Our starting design is a nanobody that sits against a VapC family toxin from an Anabaena type II toxin-antitoxin system, holding on mostly through CDR1 and CDR2. Every structure and binding outcome here is computed rather than measured.

The target sequence: MKSEIIIDTSPLVAFIDKSDNFHEWTVEKWKNSRPPLFTCEAVIAESGFLLQNVHGGESAILSLLEAEVIKIPFNLSEEVTVIKQLMQQYQFPCL

The starting nanobody: QVQLVESGGGLVQPGRSLRLSCAASGYTRTPLEMAWYRQAPGKQRELVASILILGYTDYADSVKGRFTISRDNGKNTVYLQMNSLKPEDTAVYYCNVDGTDYWGQGTQVTVSS

Backbone model:
């Protein structure tokens, strides 16, 4: 099985913004990953800010959450490992 | 187990239209990309059109302006509206999800006088 993947702002923006130089690469990488891709509120907020000039950018973030392509882990008993990895990777950017 | 079921093919005269559909079942998420491929006898399978989960589309040059791909994310279903059909469009049409090796039986489209 593929391991859980934690995404930062850059890959999320690249997936949503068709004009991003890494858009096609990011789409291909995500297609080969195990869903969902985990993230946090700080990344979502930063991505929304960066996408404010992209038509439909903020609603696209919501669509990806609704489709469970991306997920913010809230169940501590089942997702503690992912939460710890996010905190270590971002040095508390998500809190 | 993933199953892809294509439908909507048939025999039609040049210049007419067909609408294909494909339902994906057993896939554990909404596909990030859905696509239509076609394969004519004696030829390699070729990409016809693709559509991303956010609605971005891409088309083979030979079908631009004539074919329209769409999807219903709630049903994991992809559609291909084929207008102004030509004999060169004759092939078995297959759908695909996320570039995987899963393939259905396909649906035959025959364009002939």
């Amino acid at each position: 099985m593929k391991s859980e993947i934690i995404i930062d702002t850059s890959p999320l923006v690249a997936f949503i913004d068709k004009s991003d130089n890494f858009h096609e690469w990011t789409v291909e990488k995500w297609k080969n990953s195990r869903p969902p891709l985990f993230t946090c509120e700080a990344v979502i907020a930063e991505s929304g800010f960066l996408l404010q000039n992209v038509h439909g950018g903020e609603s696209a973030i919501l669509s990806l959450l609704e489709a469970e392509v991306i997920k913010i882990p809230f169940n501590l008993s089942e997702e503690v490992t992912v939460i710890k990895q996010l905190m270590q990777q971002y040095q508390f950017p998500c809190l | 187990q993933v199953q892809l079921v294509e439908s909507g093919g048939g025999l039609v005269q040049p210049g007419r239209s067909l609408r294909l559909s494909c339902a994906a079942s057993g896939y554990t998420r909404t596909p990030l990309e859905m696509a239509w491929y076609r394969q004519a006898p004696g030829k390699q399978r070729e990409l016809v059109a693709s559509i991303l989960i956010l609605g971005y589309t891409d088309y083979a040059d030979s079908v631009k302006g004539r074919f329209t791909i769409s999807r219903d994310n709630g049903k994991n279903t992809v559609y291909l509206q084929m207008n102004s059909l030509k004999p060169e469009d004759t092939a078995v049409y297959y759908c695909n999800v996320d570039g995987t090796d899963y393939w259905g039986q396909g649906t035959q489209v025959t364009v002939s006088s």

Numbering runs sequentially along each chain, with no antibody scheme. In CDR1, L32 rests against the target's F15, W30, K31 and V69, while R29 hydrogen-bonds to the backbone of target K31 and E33 pairs with its charge. In CDR2, L52 meets target V27, I53 meets target F15, and L54 lies against target F15, I16, A60 and L64. Binder Y56 hydrogen-bonds to the backbone of target I16 and leans on K18 and H23. CDR3 adds D98, against target K31.

We begin with L to G at position 32 and G to Y at position 99. Predicted affinity decreases sharply, and the nanobody can no longer be placed reliably. Glycine removes the side chain that covered target F15, W30 and V69, a plausible cause, though the new tyrosine could also contribute. The starting design remains the current lead.

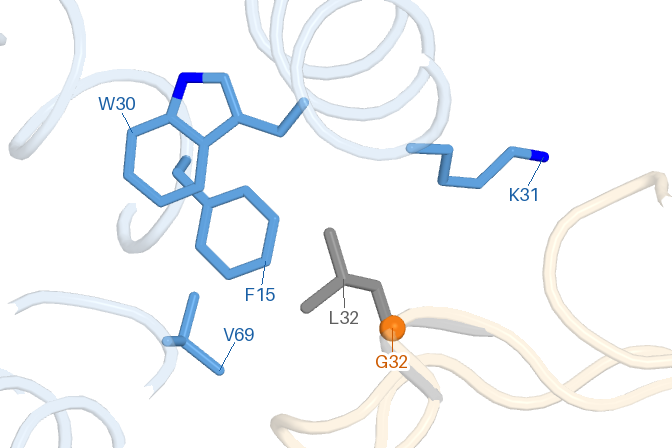
L to G at position 32, overlaid on the earlier pose near target F15, W30, K31 and V69, with the old side chain gray, the new residue orange and the target's residues blue. Only one of the repeated predictions is pictured each time, with dashes for its possible hydrogen bonds; only those that persist from model to model count as bonds in the text.

Next come R to G at position 29, L to M at position 52 and G to R at position 99. The modelled interface improves. The pose shifts: position 29 gives up its hydrogen bond, and binder T30 forms one, backbone to backbone, with target A67. M52 reaches target F15 and K31 as well as V27. R99, although near the positive target K31, makes a salt bridge to E28 and a hydrogen bond to N32. These gains apparently outweigh losses such as binder E33's salt bridge, and all three changes enter the current lead.

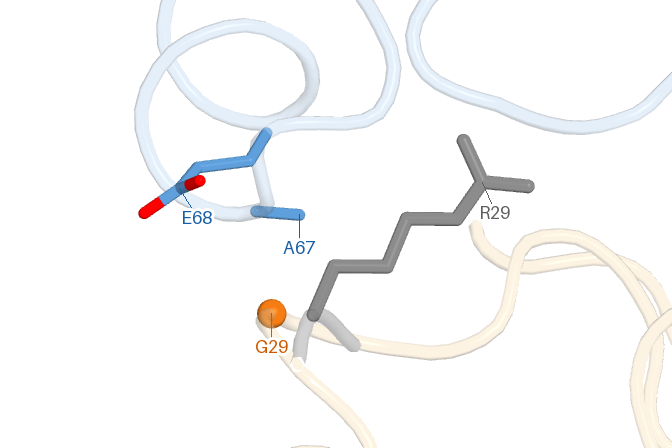
R to G at position 29 near target A67 and E68, with the old binder overlaid on the new pose.

Now take L to W at position 54, Y to E at position 56 and R to Y at position 99. The predicted effect is strongly negative, leaving no dependable pose. Tryptophan may be too large for leucine's place, and glutamate cannot reproduce a ring lying against target F15, H23 and V27.

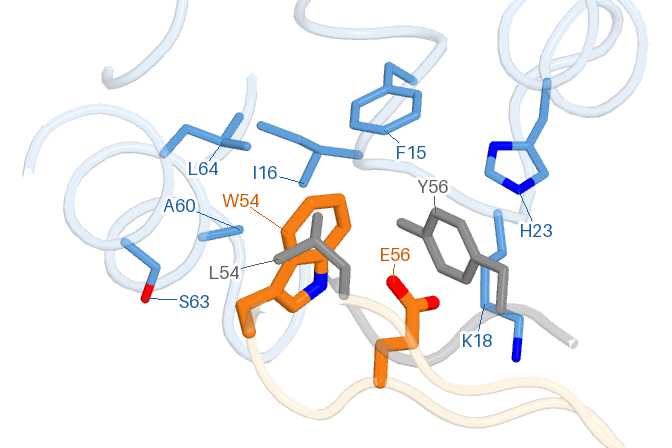
L to W at position 54 and Y to E at position 56, with target F15, I16, H23 and L64.

Another mutant has L to I at position 54, D to E at position 58 and D to S at position 98. It is predicted to diminish binding greatly, and its placement is uncertain. Isoleucine branches closer to the backbone and may fit poorly against target F15 and I16. But binder D98 touched target P35, and D58 sat near target E28, so the cause is unresolved.

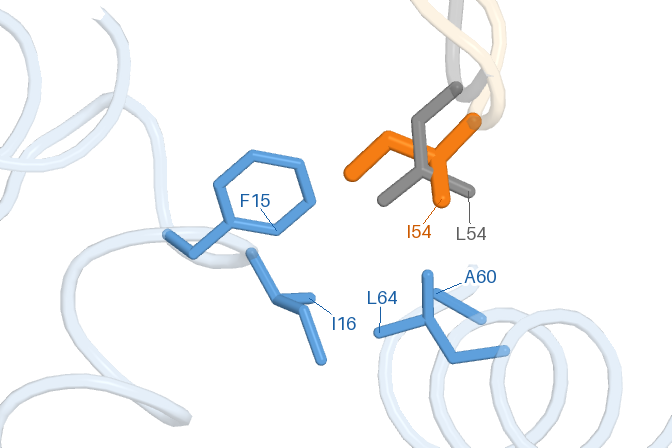
L to I at position 54, among target F15, I16, A60 and L64.

With L to P at position 54 and T to A at position 100, the modelled interface deteriorates badly. Proline keeps target F15 and A60 but loses I16 and L64, and binder T30's backbone hydrogen bond goes too. Since T100 only grazed target R34, proline is the likelier cause.

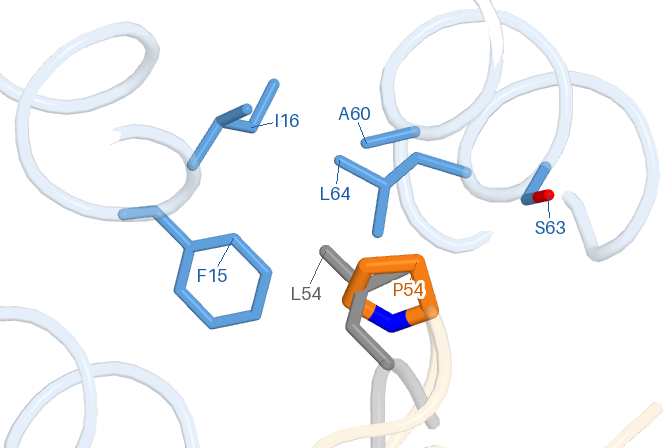
L to P at position 54, beside target F15, I16, A60 and L64.

L to F at position 32, paired with M to L at position 52, is predicted to be harmful. The phenylalanine adds contact with target K31, but position 52 loses target V27, and the backbone bond to target A67 disappears. Perhaps the larger ring nudges CDR1 out of place.

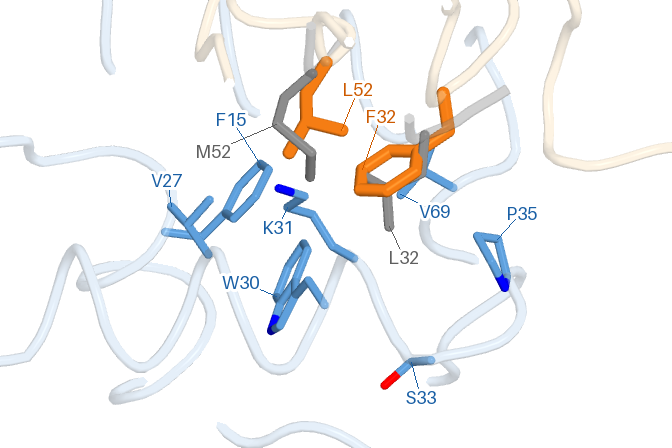
L to F at position 32 and M to L at position 52, with target F15, V27, W30 and K31.

We turn to L to R at position 54 with D to P at position 101. Predicted affinity decreases steeply, and no convincing pose emerges. Binder D101 had no lasting target contact, though proline could reshape its loop. Arginine brings a charge to the target's hydrophobic patch around F15 and I16, which is probably costly.

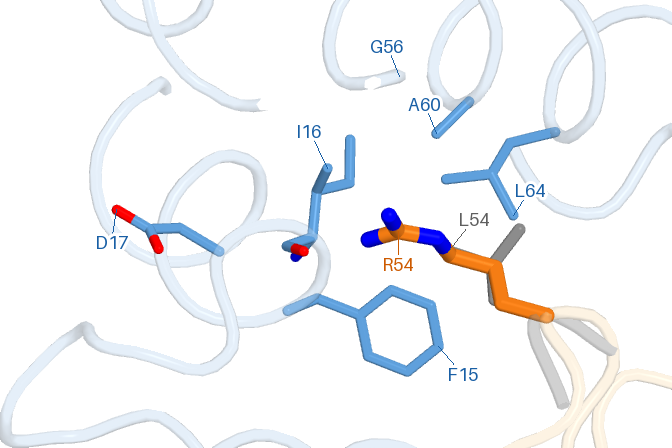
L to R at position 54, overlaid on the earlier pose near target F15, I16, D17 and L64.

L to R at position 54 appears again, now with E to D at position 33. The predicted effect is severely negative. Position 33, which lay against target K31, is shortened, and again the complex is poorly defined. Two mutants sharing the arginine point toward it, although neither isolates it.

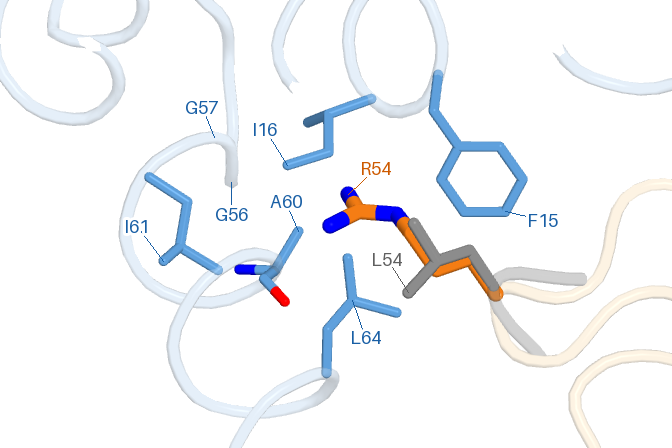
L to R at position 54, overlaid on the earlier pose near target F15, A60, I61 and L64.

Consider E to A at position 33, M to F at position 52 and Y to P at position 56. Together they are predicted to be very harmful, with no trustworthy pose to inspect. Proline removes the ring and the hydrogen bonds that Y56 made to the backbone of target F15 and I16, which may explain much of the loss.

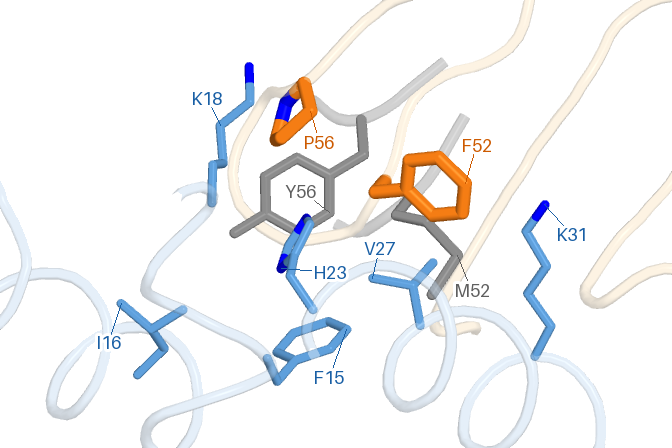
Y to P at position 56 and M to F at position 52, with target F15, I16, H23 and V27.

After T to I at position 30 and L to F at position 32, the modelled interface deteriorates markedly. Both residues keep their packing partners, yet the backbone bond to target A67 is gone, and binder L54 loses target I16. Both F32 mutants lose that bond, suggesting that the ring disturbs how the loop sits.

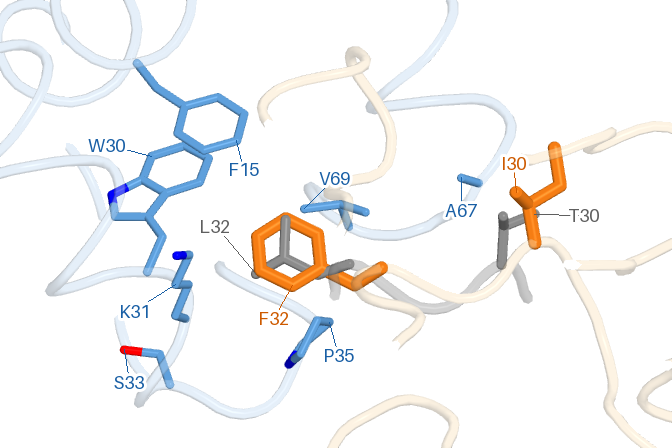
T to I at position 30 and L to F at position 32, with target W30, P35, A67 and V69.

The next mutant combines E to D at position 33, Y to Q at position 56 and R to E at position 99. Predicted affinity decreases a great deal. Both new acids form salt bridges with target K31, but E99 also faces the negative target E28 and loses the bond to N32. Q56 retains only target K18. New charge pairs seem a poor exchange for what is lost.

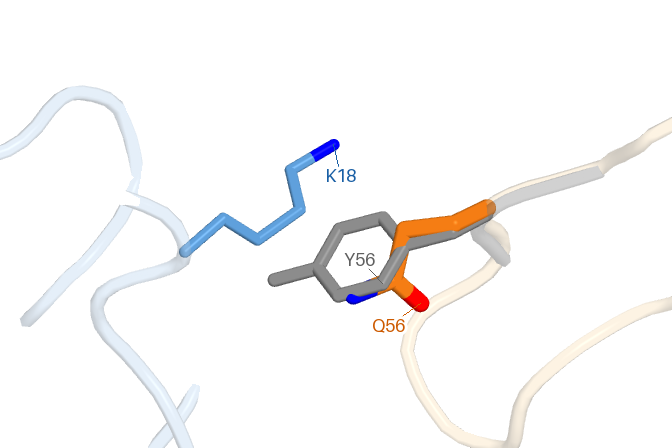
Y to Q at position 56 beside target K18, with the old binder overlaid on the new pose.

Then we have E to Y at position 33 and D to E at position 98. This pair is predicted to boost binding. The partners are unchanged, target K31 and P35 respectively, though tyrosine may offer the lysine's hydrocarbon stem a broader surface. Elsewhere, binder M52 gains target W30 and I53 regains target F15, while R99 stops resting on target K31. We cannot divide the credit, and both changes join the current lead.

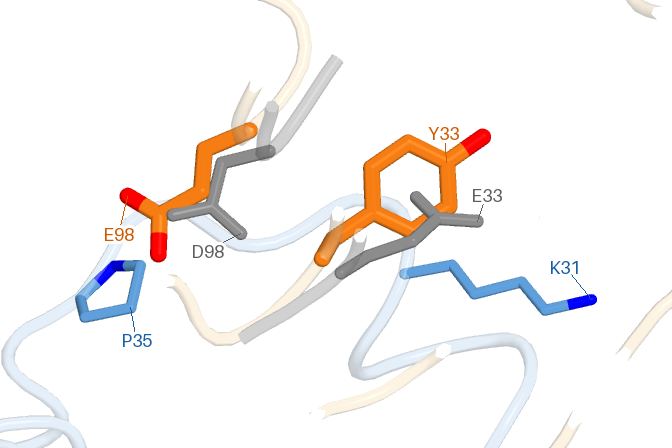
E to Y at position 33 and D to E at position 98, with target K31 and P35.

With R to K at position 99 and T to I at position 100, predicted affinity increases. Lysine keeps the hydrogen bond to target N32, and isoleucine merely brushes target R34, so the contacts offer little explanation. This mutant becomes the current lead.

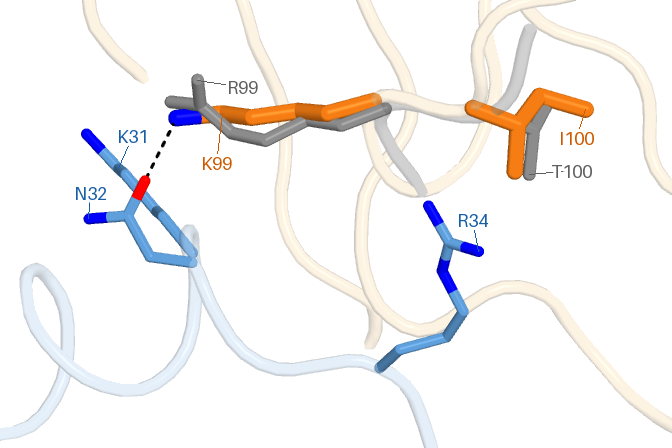
R to K at position 99 and T to I at position 100, near target K31, N32 and R34.

T to K at position 28, T to I at position 30 and Y to L at position 33 are together predicted to be harmless, with no clear gain. Position 28 loses only a faint touch on target E68. I30 preserves the backbone bond to target A67, and L33 still lies along target K31, which suggests some freedom at these positions. The current lead stays.

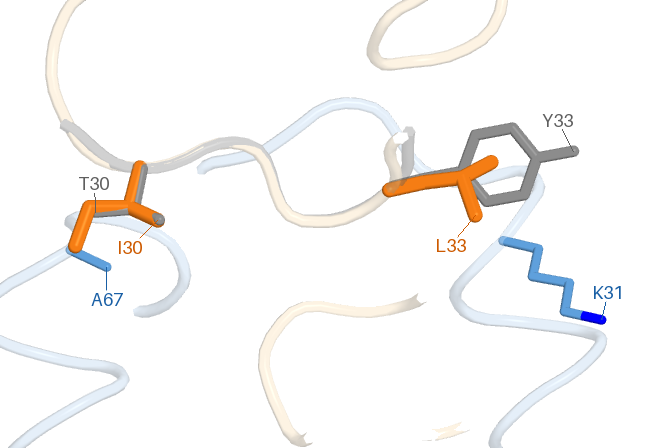
T to I at position 30 and Y to L at position 33, with target A67 and K31.

Now for T to S at position 30 and M to I at position 52. The predicted effect is strongly negative. Serine keeps both interactions with target A67, while position 52 trades target W30 for V27. Flexible methionine may fit better than a branched side chain, but so small a contact difference hardly explains so large a drop.

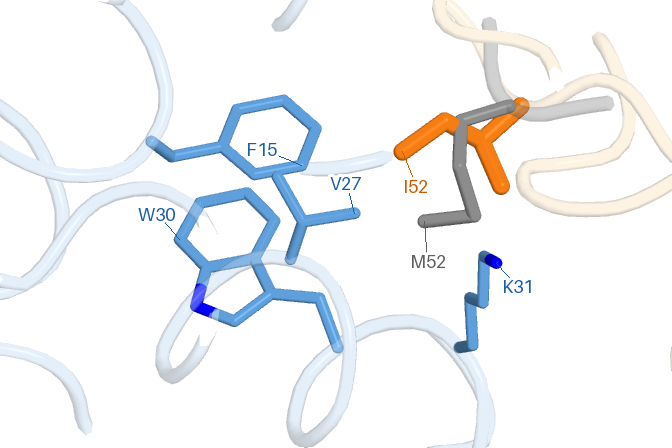
M to I at position 52, among target F15, V27, W30 and K31.

A mutant with Y to F at position 33, D to S at position 58 and K to R at position 99 is predicted to diminish binding drastically. Its position on the target is unclear. In the current lead, D58 forms a salt bridge with target K31, which serine cannot make, although the other two changes may matter as well.

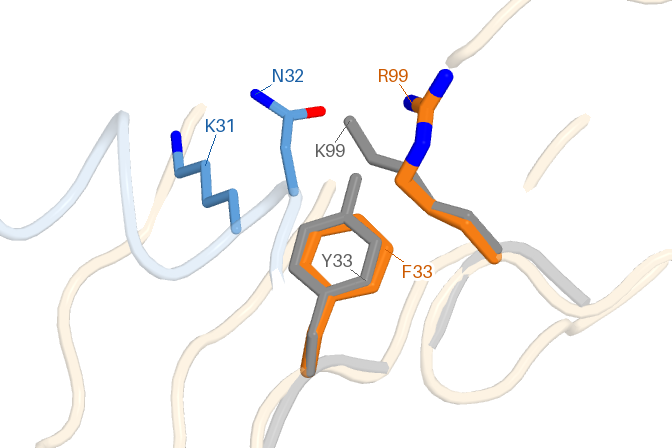
Y to F at position 33 and K to R at position 99, overlaid on the earlier pose near target K31 and N32.

Take G to F at position 29, L to S at position 32 and L to F at position 54. The modelled interface deteriorates so far that no reliable pose remains. Serine probably leaves target W30, P35 and V69 poorly covered, while either new ring could crowd its surroundings.

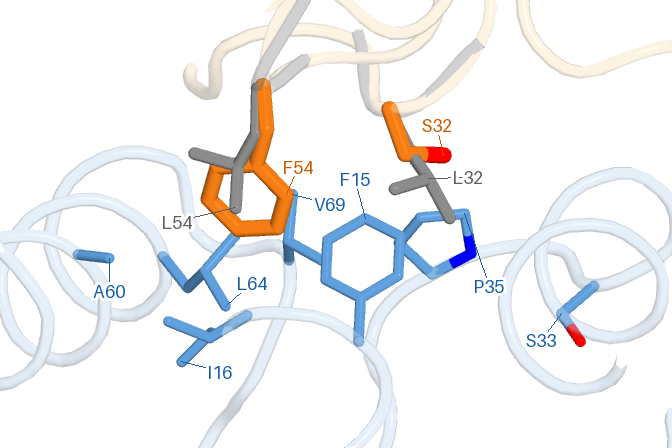
L to S at position 32 and L to F at position 54, overlaid on the earlier pose near target F15, I16, P35 and V69.

With Y to F at position 56 and K to R at position 99, predicted affinity decreases. Phenylalanine keeps the ring's packing but, lacking the hydroxyl, loses the hydrogen bonds to the backbone of target F15 and I16. That is a likely cause, though R99, still bonded to target N32, also reverses part of an earlier favorable pair. Neither change is kept.

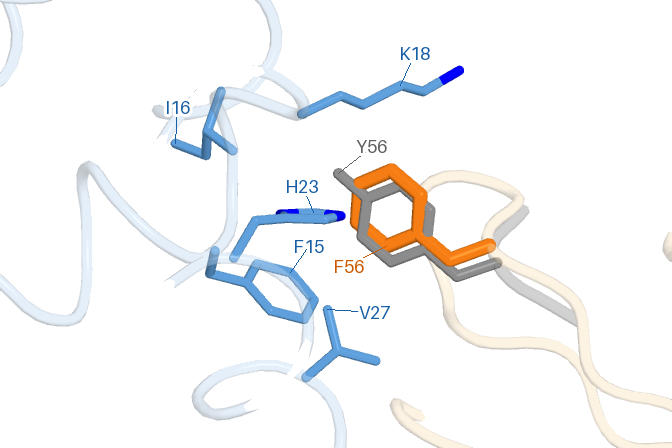
Y to F at position 56, with target F15, I16, K18, H23 and V27.

The best design overall therefore carries G29, Y33, M52, E98, K99 and I100. It is predicted to bind far better than the start, and its interface is modelled with confidence.

Its sequence: QVQLVESGGGLVQPGRSLRLSCAASGYTGTPLYMAWYRQAPGKQRELVASIMILGYTDYADSVKGRFTISRDNGKNTVYLQMNSLKPEDTAVYYCNVEKIDYWGQGTQVTVSS

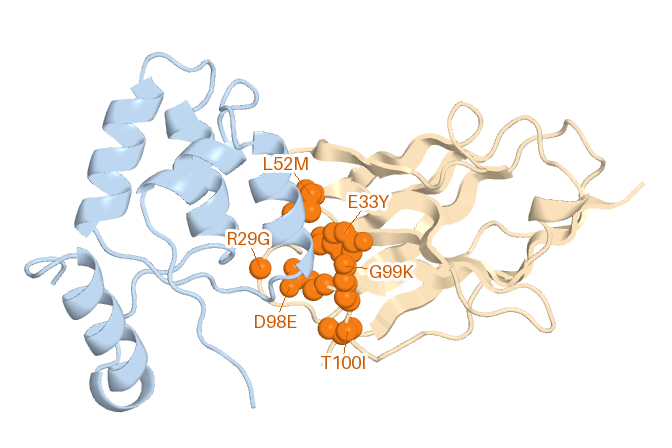
The whole final complex, with the target pale blue, the binder pale orange and side chains that differ from the start as orange spheres.

So what does this target want from a binder? The predictions favor well-fitted hydrophobic side chains over its F15, I16, W30, A60 and V69: leucine at binder positions 32 and 54, and methionine at 52, supported by I53. They favor tyrosine at 56, whose ring packs while its hydroxyl can reach the target's backbone, and a CDR1 that bonds to target A67 through the backbone of position 30, here with glycine just before it.

Around that core, the favored combination puts tyrosine or perhaps leucine at 33 and aspartate at 58 against target K31, glutamate at 98 against target P35, and lysine at 99 beside target N32. Because the changes came in groups, these individual preferences remain inferences. The predictions argue against replacing binder L54, shrinking or enlarging L32, putting branched or aromatic side chains at 52, and stripping Y56 of its ring or hydroxyl, even when new salt bridges appear elsewhere.